# Designing an antibody against archaeal YciH

The target was YciH, a stress response translation initiation inhibitor from Archaea, or possibly one domain of it. The site lay on helices and adjoining loops that mixed charged, polar and hydrophobic residues.

Target sequence: MEMRRFGKPTTVVEGLKMSERDLHELARKMKKGLAAGGTVKDGIILLQGDHRENAAKILVESGFSQGSIEIL

Starting antibody variable domains: VH: QVQLVQSGAEVKKPGASVKVSCKAFGYTFTSYVYHWVRQAPGQGLEWVGWINPDIGITNYAQKFQGRVTMTRDTSISTAYMELSRLRSDDTAVYYCARWDAKRDALDIWGQGTMVTVSS VL: DIQMTQSPSSVSASVGDRVTIACRASESVKNYLNWYQQRPGKAPQLLIYAASNLQSGVPSRFSGSGSGTDFTLTINSLQPEDFATYYCQQEYSNILTFGGGTKLEIK

The predicted pose of the binder on its target:
Amino acid sequence: MEMRRFGKPTTVVEGLKMSERDLHELARKMKKGLAAGGTVKDGIILLQGDHRENAAKILVESGFSQGSIEIL
Amino acid sequence: QVQLVQSGAEVKKPGASVKVSCKAFGYTFTSYVYHWVRQAPGQGLEWVGWINPDIGITNYAQKFQGRVTMTRDTSISTAYMELSRLRSDDTAVYYCARWDAKRDALDIWGQGTMVTVSS
Amino acid sequence: DIQMTQSPSSVSASVGDRVTIACRASESVKNYLNWYQQRPGKAPQLLIYAASNLQSGVPSRFSGSGSGTDFTLTINSLQPEDFATYYCQQEYSNILTFGGGTKLEIK
């Protein structure tokens, strides 16, 4: 339903097995590093715009293995 | 000199908790992620999890979820691992190790902390 | 989880010998495979990262090869200080998995 209101691309970061607190800390880091709006919903980080490659770099910098990250 | 120095050996009874420390020397502590790996006597290496000390996020092996807590104190360049509800099969040497994101590998290891859980 | 199987579990060899140690992953890990050396009573030390790259300070007699599921660590001219246990470790998934180890004994 919300997708019908947005004509702009959205970056979806999913498959994270993290606490709600840690998801918000990671989302804060991503929003700051990408200068993008975003939110955490249902275990998923949503970022305004197409930031897939740069979001993956932030995941690696945050401690996630490069091999565990898939850009679709 | 770049190194990780861990706290001393611990002897615990079943049901107790243990908190192991890992202090970084010779480099910027918050620039790296820290892993914890344990080794039961005569056994191989088992991954416990990691902490990013900059933003405090953690990732735990499923086996330890609910029993392990990793924290840090950036003011003293120290990472911590706490394991609760100890049982005899938690007896192991617990290592901290630094993750080098450029190489995707654990490049610096602490000396290990023996934790013995005996009834 | 990706399972890592090492073989052999132990090997006995002489100084100067060529020794190979195998590591097999239950599914492809591409080149996200590391090797560690652990001398008796000591912490592990990184030997090889990304399947084939030697860590700084590691002697050139060590080499790594392979990709996908099958990997090999080779020691070309075994030295007395190479008495240790060797572990492979995958980091392709979001969890780290180690092989069971290969204990190398020097005759």

Numbering ran sequentially along each chain, not by an antibody convention. The site comprised target Met18, the helical stretch from Arg21 to Lys29, and Val60 through Ser68, within which Gly63, Phe64 and Ser65 formed a loop. All structures and outcomes here were model predictions, not experimental results.

## 1. Light-chain Ser93 to Thr

This CDR-L3 swap underperformed the starting design in silico. Threonine kept the hydroxyl and added a methyl, but neither antibody had a reliable pose on the target, so contacts could not explain the result.

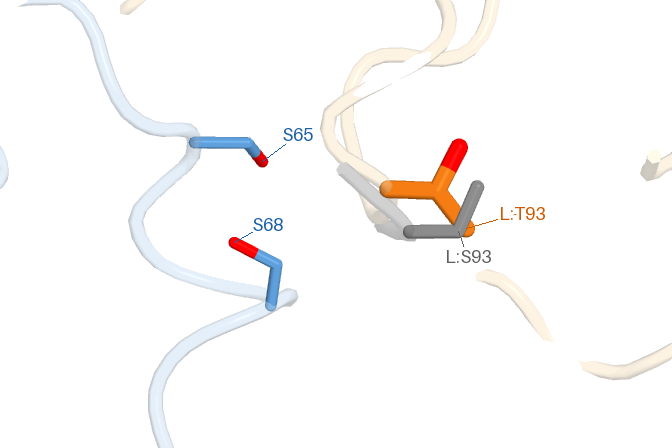
Light-chain Ser93 (gray) to Thr (orange), with target Ser65 and Ser68 (blue). These views use one predicted model apiece and draw its polar contacts as dashes; only those that persist from model to model count as bonds in the text.

## 2. Heavy-chain Trp50 to Tyr, light-chain Tyr32 to Leu

The calculation disfavored this pair relative to the start. It shrank an aromatic side chain in CDR-H2 and removed a ring from CDR-L1, while the antibody's placement remained uncertain.

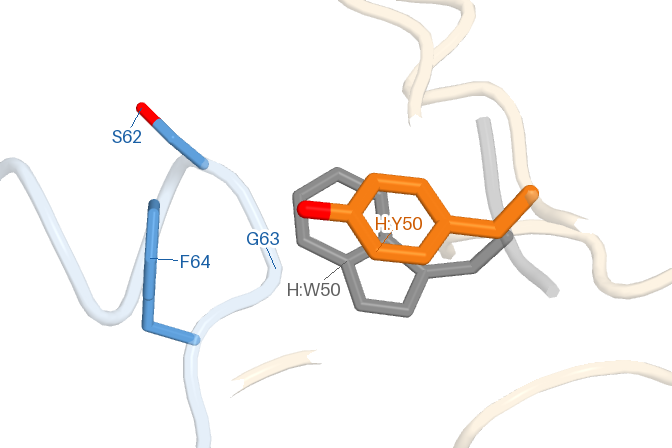
Heavy-chain Trp50 to Tyr, with target Ser62, Gly63 and Phe64.

## 3. Heavy-chain Gly56 to Asn, light-chain Tyr92 to Phe

These swaps were predicted to destabilize the starting complex. CDR-H2 lost a flexible glycine, and the CDR-L3 ring lost its hydroxyl. No dependable pose showed which mattered.

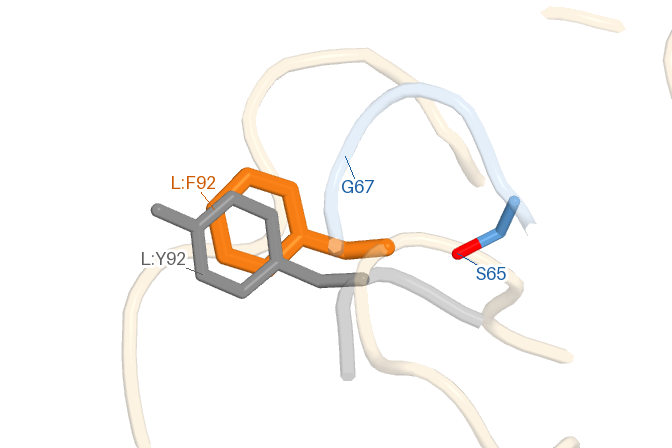
Light-chain Tyr92 to Phe, with target Ser65 and Gly67.

## 4. Light-chain Ser93 to Leu

Leucine underperformed the original serine in silico. Both replacements here added nonpolar bulk, suggesting a preference for a small side chain, though the docking was too uncertain to show why.

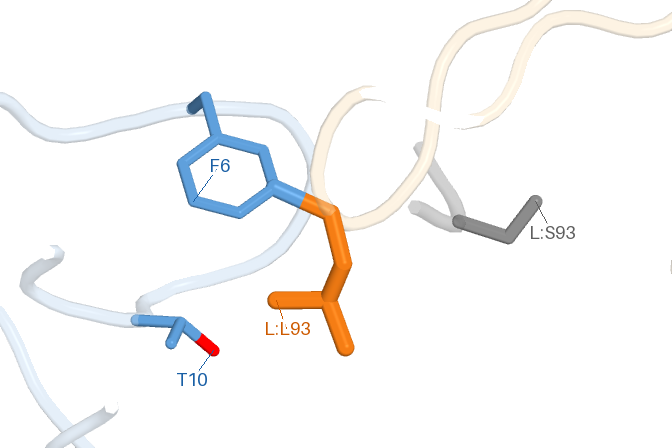
Light-chain Ser93 to Leu, with target Phe6 and Thr10 and the old binder overlaid on the new pose.

## 5. Heavy-chain Val33 to Asn, light-chain Asn94 to Ile

This variant was disfavored by the calculation, leaving the start as the current lead. CDR-H1 became more polar and CDR-L3 more hydrophobic, again without trustworthy contacts to interpret.

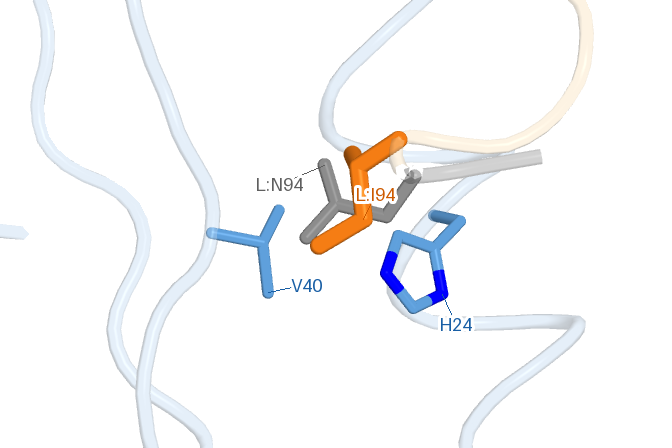
Light-chain Asn94 to Ile, with target His24 and Val40 and the old binder overlaid on the new pose.

## 6. Light-chain Asn53 to Thr and Tyr92 to Lys

The pair far outperformed the start in silico and became the current lead. A well-defined pose emerged, with light-chain Lys92 resting against target Gly67 and forming a backbone-to-backbone hydrogen bond with target Ser68. Light-chain Thr53, in CDR-L2, made no lasting contact. Replacing a rigid ring with a flexible chain may have let the backbones approach, but neither swap was tested alone.

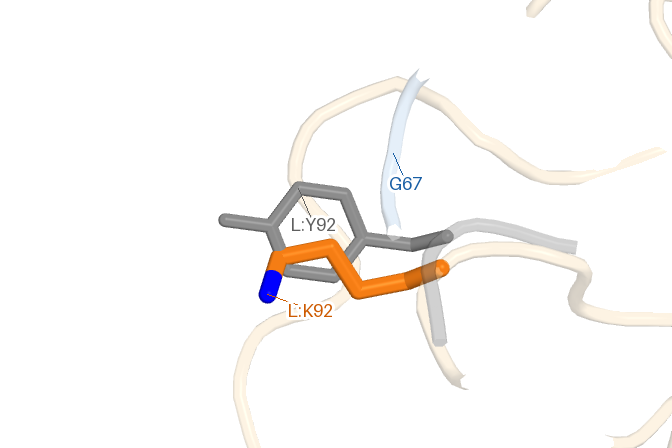
Light-chain Tyr92 to Lys, with target Gly67.

## 7. Heavy-chain Trp50 to Leu and Ile57 to Phe

Together these CDR-H2 swaps were predicted to destabilize the complex severely. In the current lead, heavy-chain Trp50 covered target Gly63 and Phe64, while heavy-chain Ile57 met target Met18 and Asp22. The variant could no longer be placed reliably. A broad ring suits the exposed backbone at a glycine, so losing it may have hurt, as may crowding from the new phenylalanine.

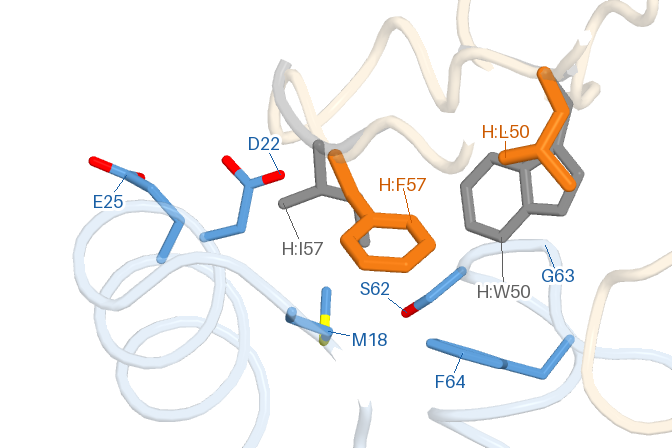
Heavy-chain Trp50 to Leu and Ile57 to Phe, overlaid on the earlier pose, with target Met18, Asp22, Gly63 and Phe64.

## 8. Heavy-chain Val33 to Lys, light-chain Asn94 to Val

The calculation strongly disfavored this variant. Heavy-chain Val33 had touched target Gly63, and light-chain Asn94 had hydrogen-bonded to target Ser68, but the pose now became uncertain. Either a long, charged side chain in a close fit or the loss of the bonding amide could have been responsible.

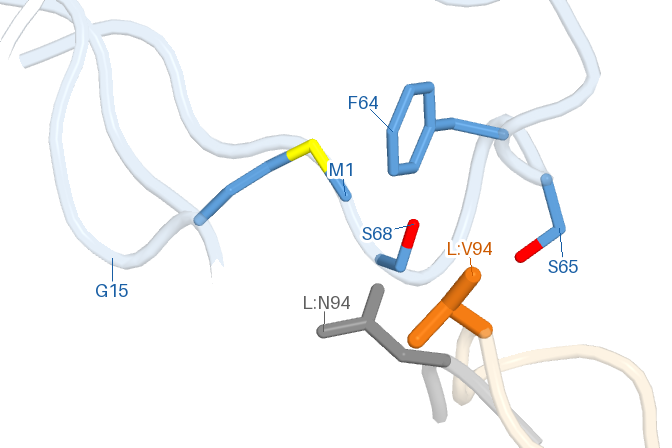
Light-chain Asn94 to Val, overlaid on the earlier pose, with target Phe64, Ser65 and Ser68.

## 9. Heavy-chain Asp104 to Gln

This CDR-H3 swap was predicted to stabilize the complex greatly and joined the current lead. Like aspartate, glutamine lay against target Gln66 and hydrogen-bonded to its backbone. Nearby, heavy-chain Ala101 traded a backbone hydrogen bond to target Gln66 for packing against target Val60. The longer, neutral side chain perhaps cost less to withdraw from water and let the loop settle differently.

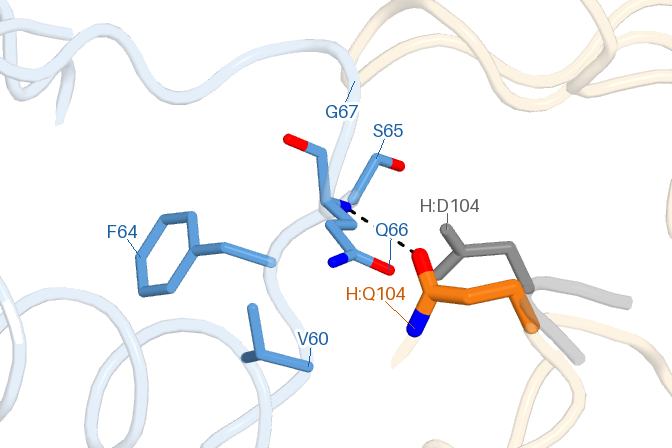
Heavy-chain Asp104 to Gln, with target Val60, Ser65 and Gln66.

## 10. Heavy-chain Val33 to Arg

Arginine underperformed the current lead in silico by a wide margin. Valine had touched only target Gly63, whereas arginine also pressed against Ser62 and hydrogen-bonded to the target backbone at Glu61 and Ser62. Those additions apparently failed to repay the cost of confining a large, charged side chain.

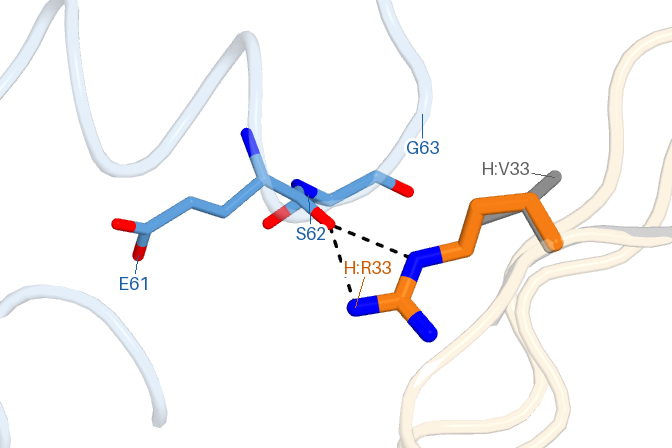
Heavy-chain Val33 to Arg, with target Glu61, Ser62 and Gly63.

## 11. Light-chain Lys30 to Arg

The calculation was indifferent to this CDR-L1 swap, and it was not kept. Both residues were positively charged, and neither engaged the target consistently.

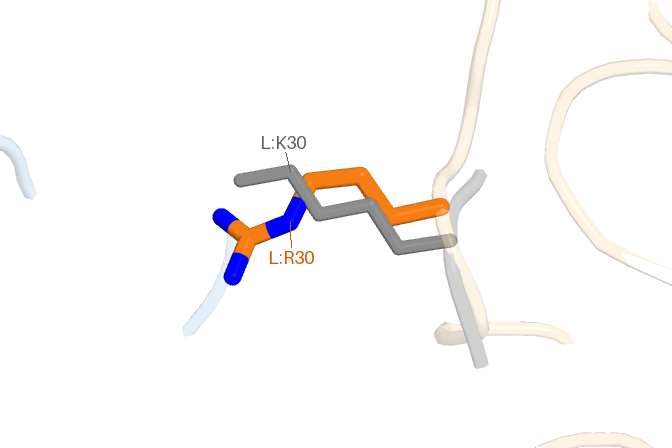
Light-chain Lys30 to Arg, with no target residue near enough to draw.

## 12. Heavy-chain Val33 to Phe

Phenylalanine was heavily disfavored by the calculation. Its ring spread across target Glu61, Ser62 and Gly63, and some new packing appeared elsewhere. However, heavy-chain Asp54 lost its salt bridge to target Lys29, heavy-chain Ala101 left target Val60, and light-chain Asn94 lost its hydrogen bond to target Ser68. Even uncharged bulk here seemed to disturb the wider interface.

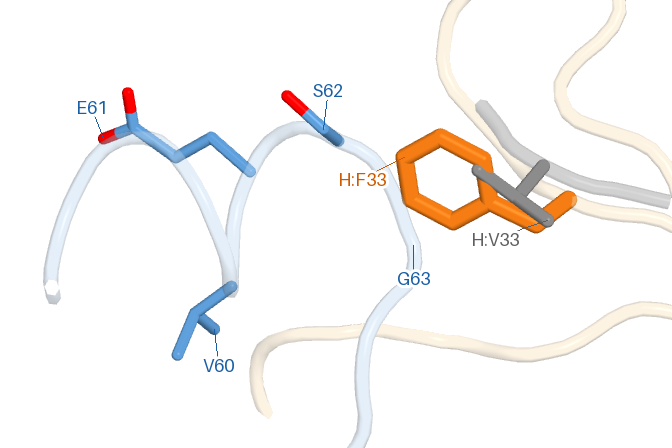
Heavy-chain Val33 to Phe, with target Val60 through Gly63.

## 13. Light-chain Tyr32 to His

Histidine roughly matched the current lead in silico, so tyrosine stayed. The smaller ring still lay against target Gly67 but no longer reached Gln66, suggesting that the latter contact was dispensable.

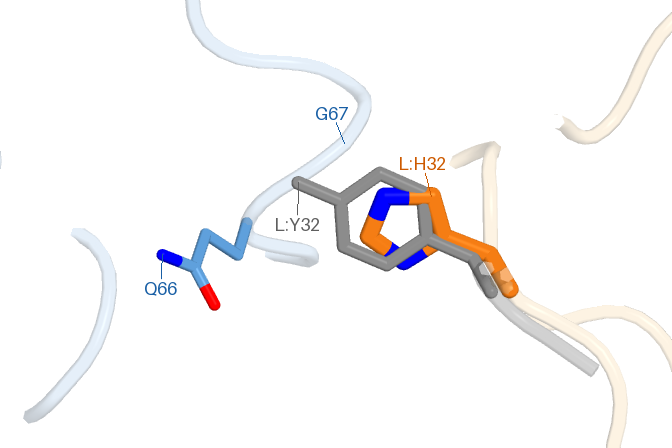
Light-chain Tyr32 to His, with target Gln66 and Gly67.

## 14. Light-chain Lys92 to Leu and Asn94 to Glu

Predicted stability hardly changed, and neither swap was retained. Leucine preserved lysine's contact with target Gly67 and its backbone bond to target Ser68, so the positive charge seemed unnecessary. Glutamate kept asparagine's hydrogen bonds to target Ser68 and the Ser65 backbone, while adding packing against both serines and target Phe64. The extra contact brought no evident advantage.

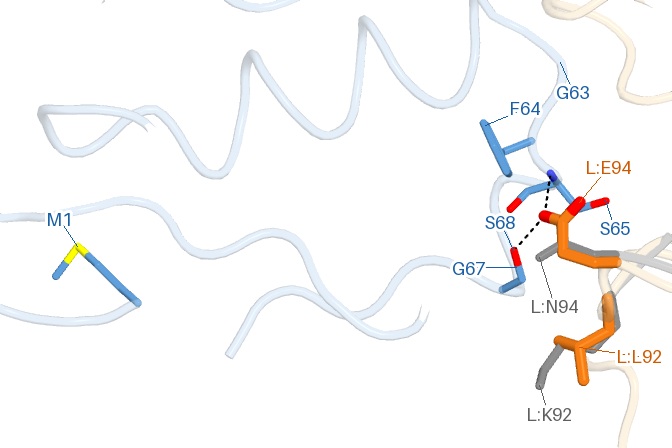
Light-chain Lys92 to Leu and Asn94 to Glu, with target Phe64, Ser65, Gly67 and Ser68.

## 15. Light-chain Glu91 to Val

The calculation favored this CDR-L3 swap, which entered the current lead. Glutamate had only grazed target Ser65, Gln66 and Gly67, whereas valine hydrogen-bonded to Ser65 through its own backbone. The side chain probably helped indirectly, by shaping the loop or removing a charge that lacked a partner on the target.

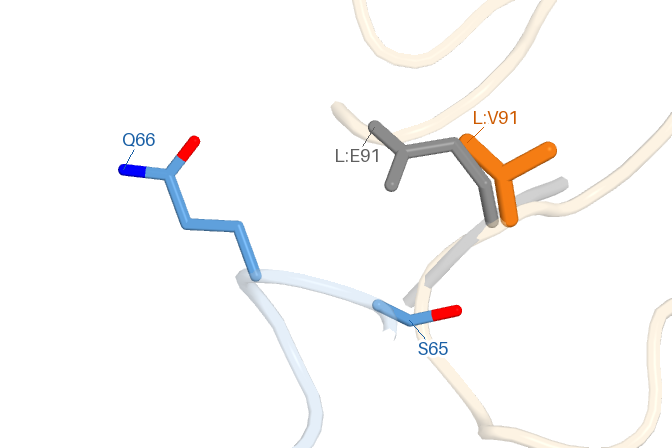
Light-chain Glu91 to Val, with target Ser65 and Gln66.

## 16. Heavy-chain Asn52 to Tyr

This CDR-H2 variant came out about level with the current lead in silico and was set aside. Asparagine had hydrogen-bonded to the backbone of target Ser62. Tyrosine instead bonded to target Lys29 and leaned against Lys29, Glu61 and Ser62, so gains and losses may have canceled.

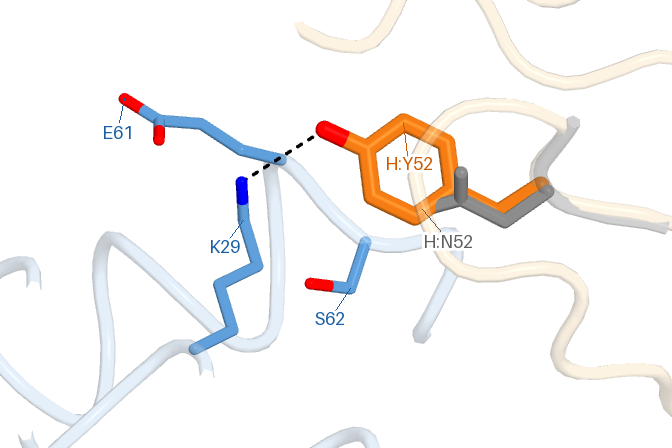
Heavy-chain Asn52 to Tyr, with target Lys29, Glu61 and Ser62.

## 17. Heavy-chain Gly56 to Ala and Ile57 to Leu

The pair was predicted to destabilize the complex. Glycine had skimmed target Arg21 and Asp22, while alanine made no persistent contact. Leucine kept isoleucine's packing with target Asp22 and Phe64 but lost Met18, and the heavy-chain Thr58 backbone no longer bonded to target Asp22. Either swap may have shifted CDR-H2 along the helix.

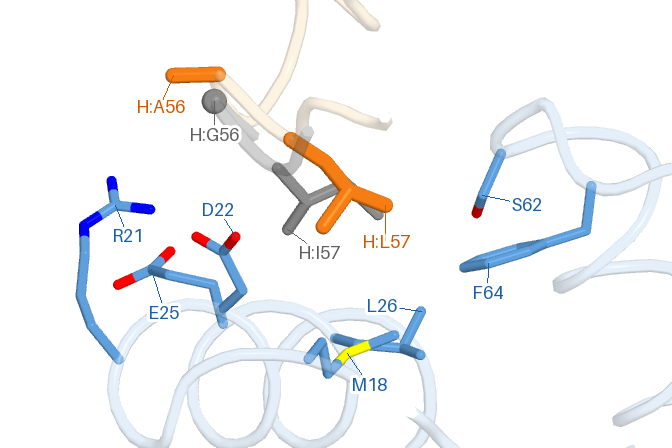
Heavy-chain Gly56 to Ala and Ile57 to Leu, with target Met18, Arg21, Asp22 and Phe64.

## 18. Heavy-chain Ile57 to Lys, light-chain Asn94 to Trp

In silico, this variant greatly underperformed the current lead. Lysine formed a salt bridge with target Asp22 but gave up target Phe64, and the heavy-chain Thr58 backbone bond disappeared again. Tryptophan reached target Leu16, Lys17 and Phe64 and still bonded to Ser68, but lost the bond to the Ser65 backbone. Charge in a partly hydrophobic patch, extra bulk in CDR-L3, or both may have outweighed the gains.

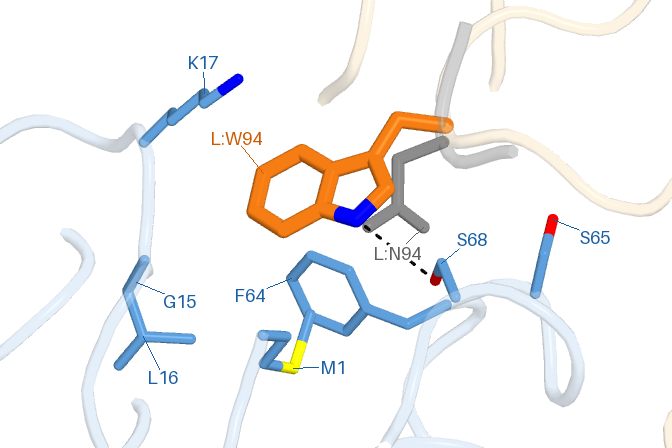
Light-chain Asn94 to Trp, with target Leu16, Lys17, Phe64, Ser65 and Ser68.

## What the predictions favored

Variant 15 was the best overall, far outperforming the start in silico with a confidently modelled interface. It carried heavy-chain Asp104 to Gln and light-chain Asn53 to Thr, Glu91 to Val and Tyr92 to Lys.

Final sequences: VH: QVQLVQSGAEVKKPGASVKVSCKAFGYTFTSYVYHWVRQAPGQGLEWVGWINPDIGITNYAQKFQGRVTMTRDTSISTAYMELSRLRSDDTAVYYCARWDAKRQALDIWGQGTMVTVSS VL: DIQMTQSPSSVSASVGDRVTIACRASESVKNYLNWYQQRPGKAPQLLIYAASTLQSGVPSRFSGSGSGTDFTLTINSLQPEDFATYYCQQVKSNILTFGGGTKLEIK

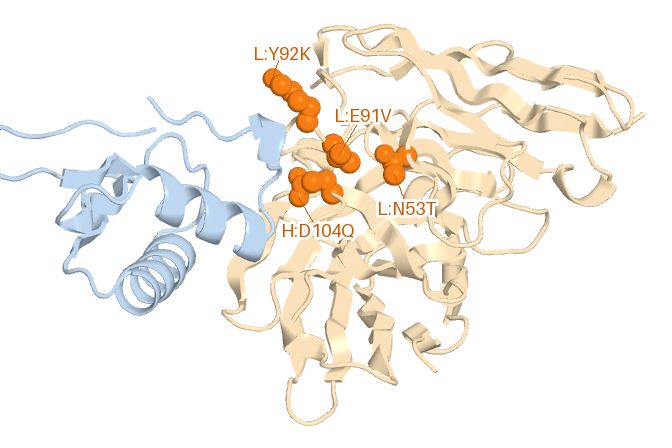
The final complex, with the target pale blue, the binder pale orange and side chains that differ from the start as orange spheres.

On the light chain, the predictions favored a CDR-L3 that hydrogen-bonded to target Ser65 and Ser68, largely through its backbone. That went with uncharged Val91, a nonaromatic residue at 92, small Ser93 and a polar residue at 94. Either tyrosine or histidine at light-chain 32 could cover target Gly67.

On the heavy chain, they favored compact, nonpolar Val33 against target Gly63 and neutral Gln104 at target Gln66. Heavy-chain Trp50 and Ile57 supplied hydrophobic packing around target Phe64, although both were changed only in paired swaps. Heavy-chain Asp54 paired with target Lys29 but was never varied.

The calculations argued most clearly against bulk at heavy-chain 33 and against the original acidic residues at heavy-chain 104 and light-chain 91. More tentatively, they disfavored replacing heavy-chain Trp50 or Ile57, or making light-chain 94 hydrophobic. Preserving the close backbone fit appeared to matter more than adding contacts.